How can a small protein grip a surface that mixes charged arginines, greasy methionines and loop backbone in need of hydrogen bonds? That is the problem posed by this site on a META domain-containing protein from Ideonella, approached here with an 82-residue minibinder. All structures and binding outcomes below come from computational prediction, and none from an experiment.

Target sequence: MEHRPLRGTYWKVVELGGAKVAVSDRVQEPHLNFSASELRVSGSSGCNRLMGSFEHQGAALKFGPLAGTRMACLEPALASQEQQIFTQLQRVRSYRIHGDDLALLDATGQVSLKLQSVMLR

Starting binder: MILASFDLEIDGKDVFVPIGRNEDGNLNYDFIIDGNDFVAVEVTPDGKAVPTMISSSKYKKLAKKLVKVAKEYTKENPEKLQ

Here is the predicted structure of the unmutated complex.
């Protein structure tokens, strides 16, 4: 089985802290893209775009400071989910990839986020 | 909430631009470049526009053009941005 590379892949967020991600036509799907050429991540928390730096060495992964745009997130469930995305990303210390599935893990080895690669045509 | 959106082709790139309002009353334009990178531009109620986020330094020159696009769109489309 070939695994997707961490970098240069569009990663759709499917679970946060064990719960499925909420979606809405009024926001972007939450996702991350780790740049293939720079140590930068960009994406969306749903309501807002996000960007930041990251370090990785082997399976170790840590985000630097993350910034987001400031559009009002009027649906409470989406606002809560946005806040949780930022909180969970700051806890990440490692990752693993199995095929099209990415797990971002905290310092205890528990899954903070699950993501799934999306093939773009 | 997204108030309006439009598409733009500039410097050989496809750009999708959702526009929302921040809680402080400023408009936020997300210039999403080729479905990936982005430049965010805020426009104040008095029409001043500034880039607030540029996802890669290679877009610094493009961001100057996008600031002008955000200013012009805000001036020409007040009813869409209420």
């Amino acid at each position: 089985m070939e695994h997707r590379p961490l970098r240069g892949t569009y990663w759709k967020v499917v679970e946060l802290g064990g719960a499925k991600v909420a979606v809405s036509d009024r926001v972007q799907e939450p996702h991350l893209n780790f740049s293939a050429s720079e140590l930068r991540v960009s994406g969306s928390s749903g309501c807002n775009r996000l960007m930041g730096s990251f370090e990785h060495q082997g399976a170790a992964l840590k985000f630097g400071p993350l910034a987001g745009t400031r559009m009002a997130c009027l649906e409470p469930a989406l606002a809560s989910q946005e806040q949780q995305i930022f909180t969970q990303l700051q806890r990440v210390r490692s990752y693993r990839i199995h095929g099209d599935d990415l797990a971002l893990l905290d310092a205890t080895g528990q899954v903070s986020l699950k993501l799934q690669s999306v093939m773009l045509r | 909430m997204i108030l309006a959106s439009f598409d733009l082709e500039i410097d050989g790139k496809d750009v999708f631009v959702p526009i929302g309002r921040n809680e402080d009353g400023n408009l936020n334009y997300d210039f999403i470049i080729d479905g990936n990178d982005f430049v965010a531009v805020e426009v104040t109620p008095d029409g001043k526009a500034v880039p607030t986020m540029i996802s890669s330094s290679k877009y610094k020159k493009l961001a100057k053009k996008l600031v002008k696009v955000a200013k012009e769109y805000t001036k020409e489309n007040p009813e869409k941005l209420q």

At the start, binder Phe38 and Met53 rest on the target's Arg49–Met51 strand, with Met53 also reaching target Ala67–Thr69. Binder residues 21–24 follow the target's Arg70–Ala72 loop, and binder Asp24 and Glu42 form salt bridges with target Arg70. Every substitution is in the binder, and each candidate is made from, and compared with, the best design so far.

What does Arg21Tyr do in the binder's second strand?

Prediction: The candidate ranks higher, and Tyr21 is carried forward. Either residue hydrogen-bonds backbone to backbone with target Ala72. Binder Asn36 adds packing against target Asn33, but the contacts do not clearly explain the gain.

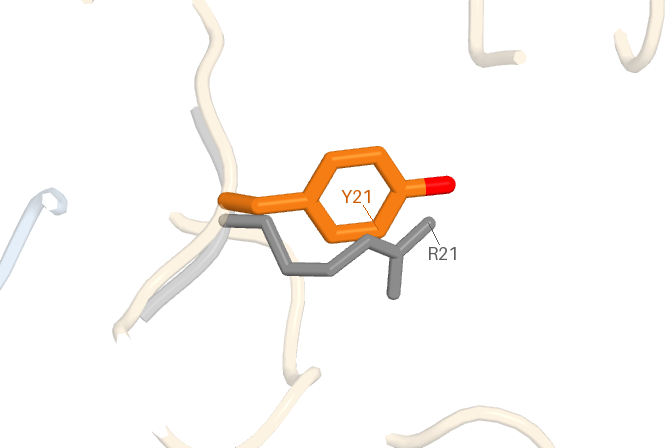
Arg21Tyr, with the old side chain gray and the new one orange; target residues, otherwise blue, are too distant to be drawn. In every panel, a dashed line is a polar contact in that particular model; only those that persist from model to model count as bonds in the text.

How do Phe16Tyr and Glu23Tyr fare together?

Prediction: Predicted affinity rises, and both are kept. In its loop, binder Tyr23 lies against target Ala72, as the glutamate does, and adds a hydrogen bond to the backbone of target Cys73. Binder Tyr16, in the second strand, only grazes target Gln28. The new bond may help, though neither substitution is tested alone.

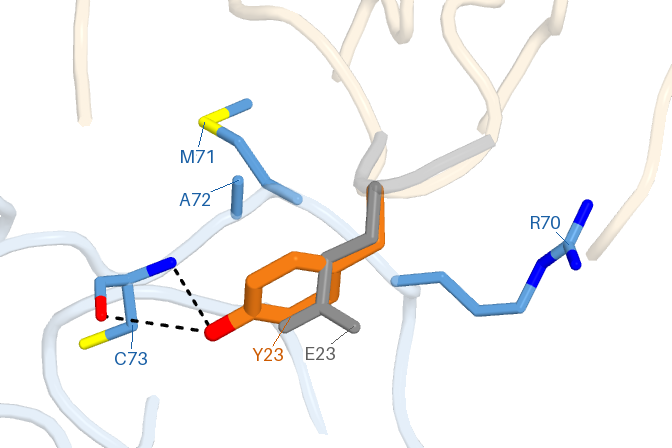
Glu23Tyr beside target Arg70, Met71, Ala72 and Cys73.

What follows when Glu42Lys reverses a charge in the fourth strand?

Prediction: Predicted affinity falls sharply. Binder Glu42 only brushes target Arg70 in the best design so far, yet with lysine the complex cannot be modelled reliably. Repulsion between the positive side chains is a plausible cause.

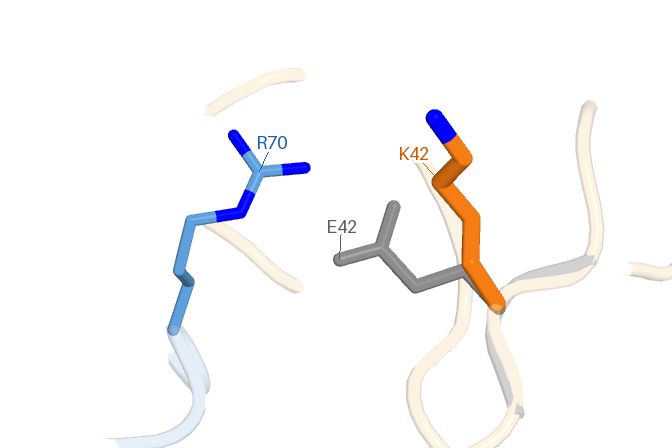
Glu42Lys laid onto the earlier design's pose, near target Arg70.

What about Met1Ala at the N-terminus with Phe38Ile in the fourth strand?

Prediction: This pair ranks far lower. Binder Ala1 keeps the backbone bond to target Ala72 and contact with Leu74, but lacks methionine's reach to target Arg26, Val27 and Glu75. Binder Ile38 trades target Leu50 for Thr69. Lost packing at either position could be responsible.

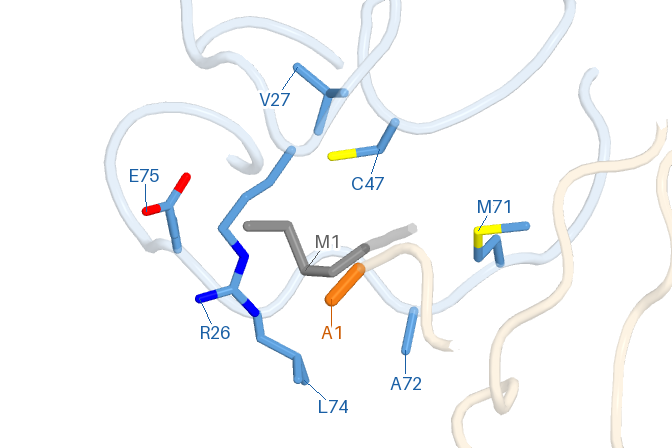
Met1Ala among target Arg26, Val27, Ala72, Leu74 and Glu75.

How does the loop substitution Asp24Trp compare?

Prediction: It is expected to hurt. Binder Asp24 pairs with target Arg70, whereas tryptophan finds no lasting partner, and binder Asn22 and Asn28 lose contacts with target Met71. This spot appears to suit a negative charge better than aromatic bulk.

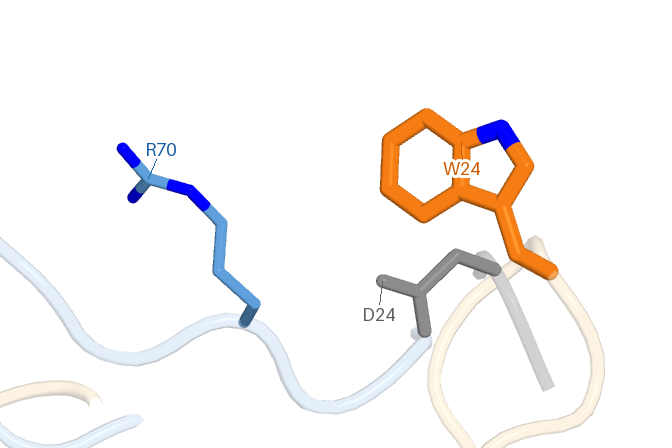
Asp24Trp next to target Arg70.

What happens with Tyr21Val and Ile54Trp?

Prediction: The candidate greatly underperforms in silico. Beforehand, binder Tyr21 bonds to the backbone of target Ala72, and binder Ile54, in the fifth strand, skims target Met51. Afterwards there is no dependable placement of the binder, so contacts cannot show which substitution matters.

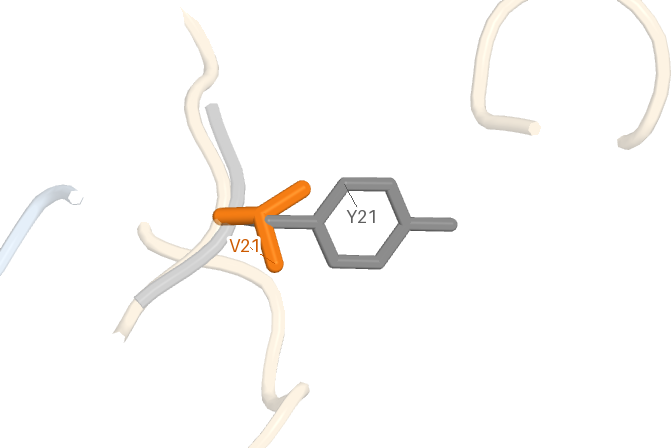
Tyr21Val laid onto the earlier design's pose, with no target residue near enough to draw.

Where do Gly35Leu, in a loop, and Ala40Met, in the fourth strand, leave the design?

Prediction: It ranks much lower. Both positions go from marginal to close contact: binder Leu35 meets target Tyr10, Asn33 and Leu120, and binder Met40 meets target Thr69 and Met71. However, binder Ile32 leaves target Arg49, and hydrogen bonds rearrange. The added bulk may disturb the existing fit.

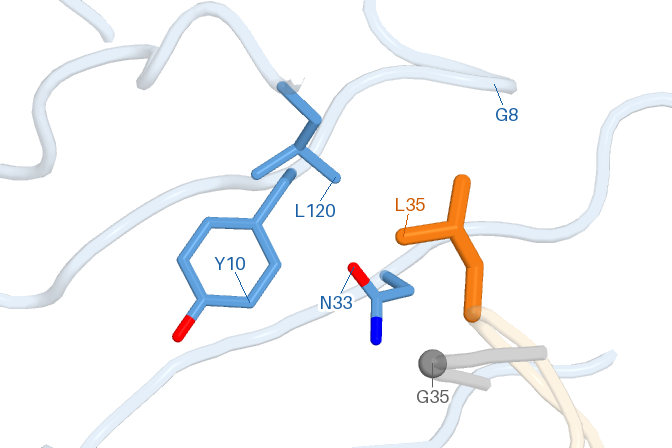
Gly35Leu near target Tyr10, Asn33 and Leu120, with the old binder laid onto the new pose.

What is the effect of Ile2Pro with Asn22Asp?

Prediction: They are predicted to diminish binding greatly. Binder Ile2 nestles against target Arg26 and Val27 and bonds to the Arg26 backbone, while proline, which has no backbone NH, hardly reaches that arginine. Neighboring binder Met1 also loses contacts. Binder Asp22 gains a salt bridge with target Arg70 but gives up asparagine's bond to the target's Met71 backbone.

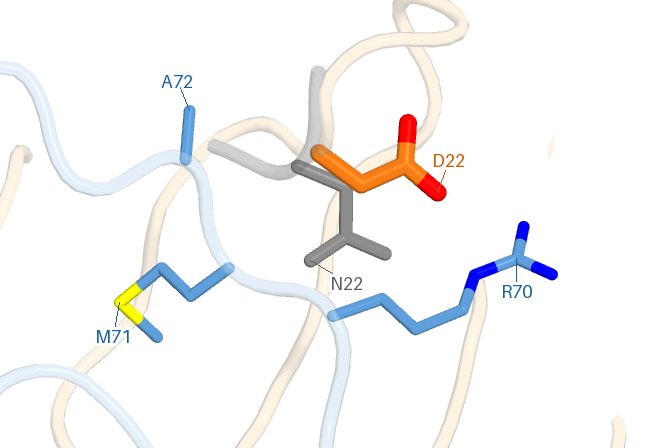
Asn22Asp beside target Arg70, Met71 and Ala72.

How do the aromatic substitutions Tyr21Phe and Met53Trp perform?

Prediction: Predicted affinity falls steeply, and the binder sits differently. Binder Trp53 keeps target Met51 but exchanges the target's Ala67–Thr69 stretch for Arg40 and Ser42. Binder Phe21 moves from target Ala72 to target Arg26 and Gln28. A rigid indole may not fit where methionine can bend, although the lost tyrosine hydroxyl could also matter.

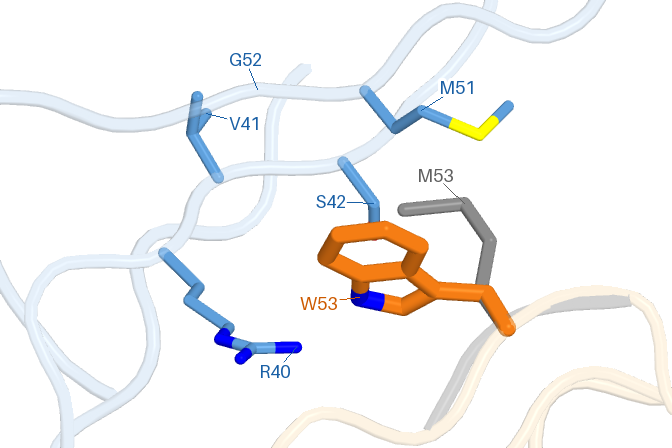
Met53Trp near target Arg40, Ser42 and Met51, with the old binder laid onto the new pose.

What do the loop substitutions Ile2Val and Ser56Val bring?

Prediction: They are expected to hurt considerably. Binder Val2 loses isoleucine's hold on target Arg26 and Val27, and binder Met1 also slips off that arginine. Binder position 56 stays peripheral, near target Glu38. The contacts point to a loosened N-terminus, without isolating it as the cause.

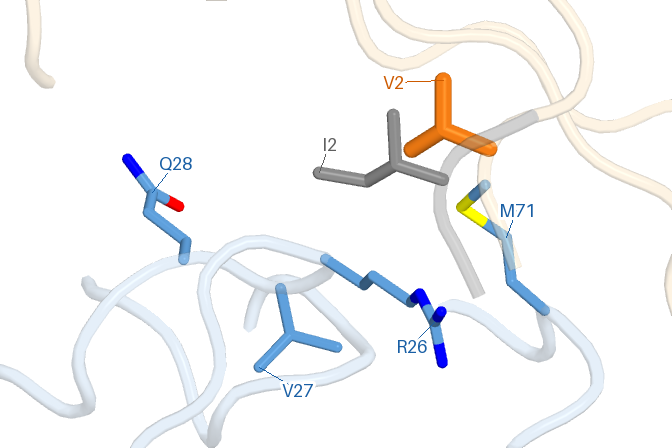
Ile2Val with target Arg26, Val27, Gln28 and Met71.

What if Asp30Glu, in the third strand, accompanies Phe38Ile?

Prediction: The result ranks far lower. The longer binder Glu30 leaves target Arg49 for Thr69 and Met71, while binder Ile38 keeps target Arg49 but loses Leu50 and Met51. Thinner coverage of this target strand is a likely explanation.

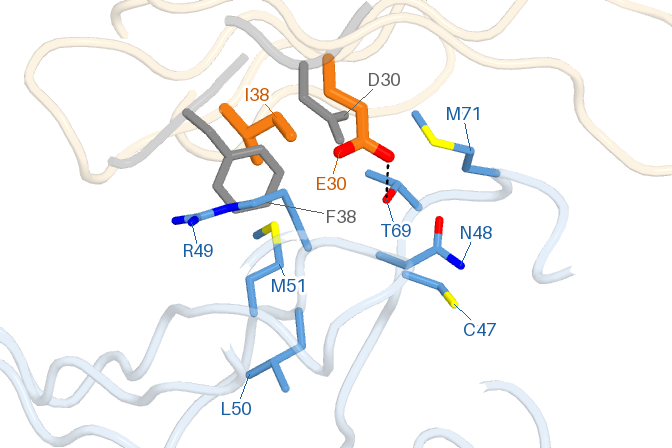
Asp30Glu and Phe38Ile around target Arg49, Leu50, Met51, Thr69 and Met71.

How does the design respond to Asp30Tyr and Glu42Gln?

Prediction: Modelled affinity drops sharply, and no trustworthy arrangement of the complex emerges. The substitutions remove binder carboxylates beside target Arg49 and Arg70, respectively. Weaker charge attraction may be the reason, though tyrosine's bulk could contribute.

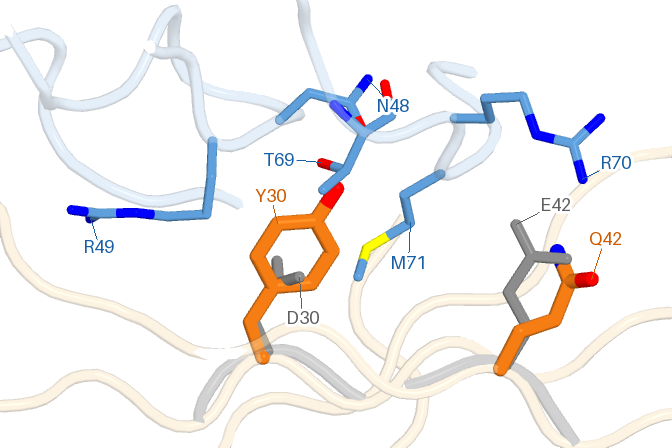
Asp30Tyr and Glu42Gln laid onto the earlier design's pose, near target Arg49, Thr69 and Arg70.

What does Phe38Trp do on its own?

Prediction: It underperforms in silico by a wide margin. Binder Trp38 retains phenylalanine's contacts with target Arg49, Leu50 and Met51 and adds target Ser42 and Thr69, while binder Met1 loses target Val27. These contacts do not readily explain so large a drop; perhaps the bigger ring strains the fit.

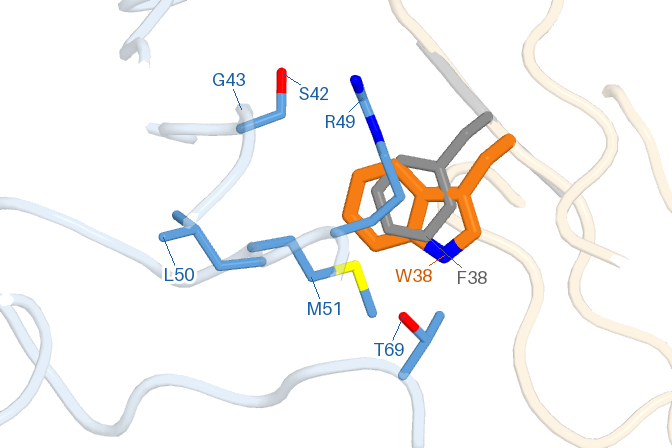
Phe38Trp against target Ser42, Arg49, Leu50, Met51 and Thr69.

How do Asp30Gly and Ser55Asn rank?

Prediction: They rank much lower. Glycine removes the binder side chain that lies along target Arg49, whereas binder loop position 55 keeps its backbone hydrogen bond to target Arg40. Losing aspartate's charge, or making the strand more flexible, seems the likelier cause, but the effects are not separated.

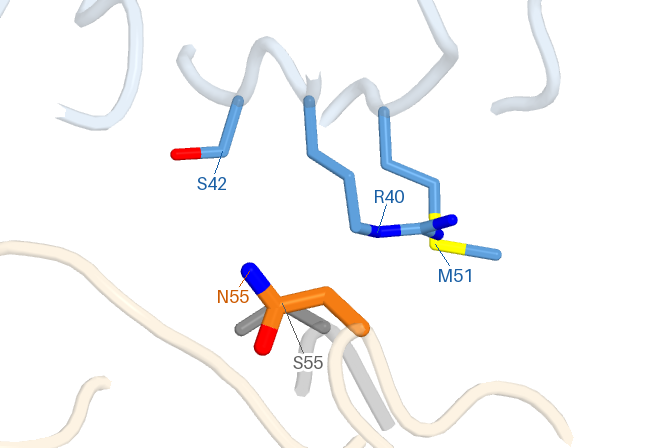
Ser55Asn near target Arg40, Ser42 and Met51.

What changes with Asn28Asp in the third strand?

Prediction: Predicted affinity stays about level, and the substitution is not kept. Binder Asn28 rests on target Met71, while aspartate makes only glancing contact there and with target Asn48, Thr69 and Arg70. New packing of binder Asp30 and Phe38 against target Thr69 may offset this and hydrogen bonds lost elsewhere.

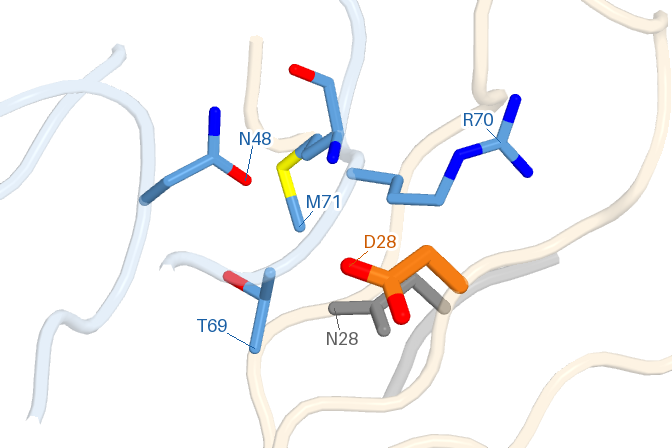
Asn28Asp among target Asn48, Thr69, Arg70 and Met71.

What comes of lengthening two amides with Asn22Gln and Asn28Gln?

Prediction: This candidate outperforms the best design so far in silico, and both substitutions are kept. Binder Gln28 lies against target Thr69 and Met71 and hydrogen-bonds to target Asn48, Thr69 and the backbone of Arg70 and Met71. Binder Gln22 exchanges a bond to the target's Met71 backbone for one to its Arg70. An extra methylene plausibly brings these partners within reach, though the credit belongs to the pair.

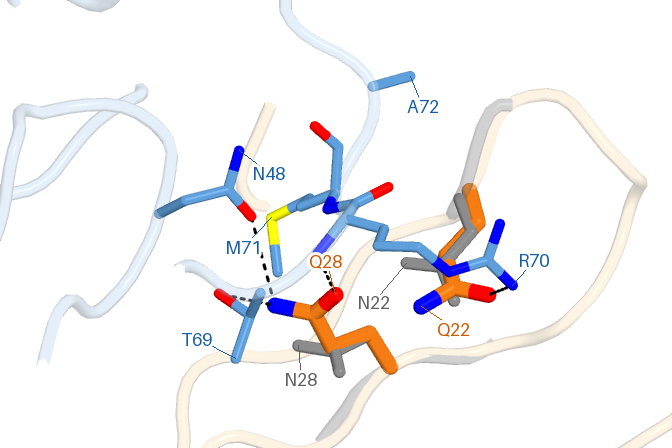
Asn28Gln and Asn22Gln with target Asn48, Thr69, Arg70, Met71 and Ala72.

That candidate is the best overall. It carries Phe16Tyr, Arg21Tyr, Asn22Gln, Glu23Tyr and Asn28Gln, and ranks far higher than the starting design.

Final binder: MILASFDLEIDGKDVYVPIGYQYDGNLQYDFIIDGNDFVAVEVTPDGKAVPTMISSSKYKKLAKKLVKVAKEYTKENPEKLQ

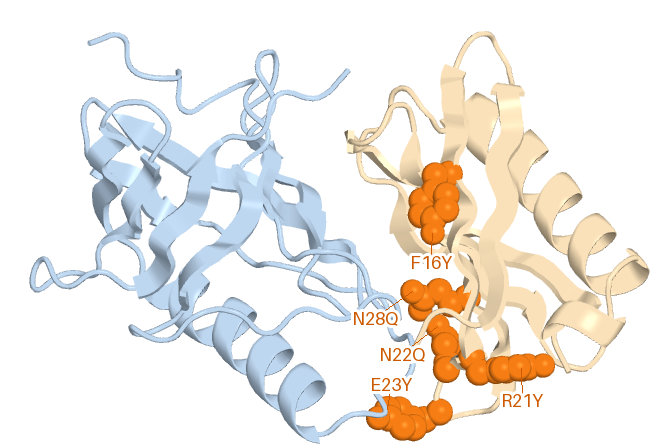
The final complex, with the target pale blue, the binder pale orange and the side chains that differ from the start as orange spheres.

For this target, the predictions favor a binder that hydrogen-bonds along the target's Thr69–Cys73 loop, with glutamines at binder positions 22 and 28 and tyrosines at 21 and 23. They also favor acids facing the arginines: binder Asp24 and Glu42 form salt bridges with target Arg70 in the final model, and binder Asp30 joins Ile32 alongside target Arg49.

The favored hydrophobic contacts are closely sized. Binder Met1 and Ile2 cover target Arg26 and Val27, binder Phe38 covers target Arg49–Met51, and flexible binder Met53 spans target Met51 and Ala67–Thr69. Binder Asn36 and Ser55 add hydrogen bonds to the target's strands.

In the binder, the predictions argue against lysine at 42 and tryptophan at 24 or 38. Less certainly, because the evidence comes from paired substitutions, they disfavor shortening residues 1 and 2, replacing Asp30, placing isoleucine at 38, and adding bulk at 35, 40, 53 or 54.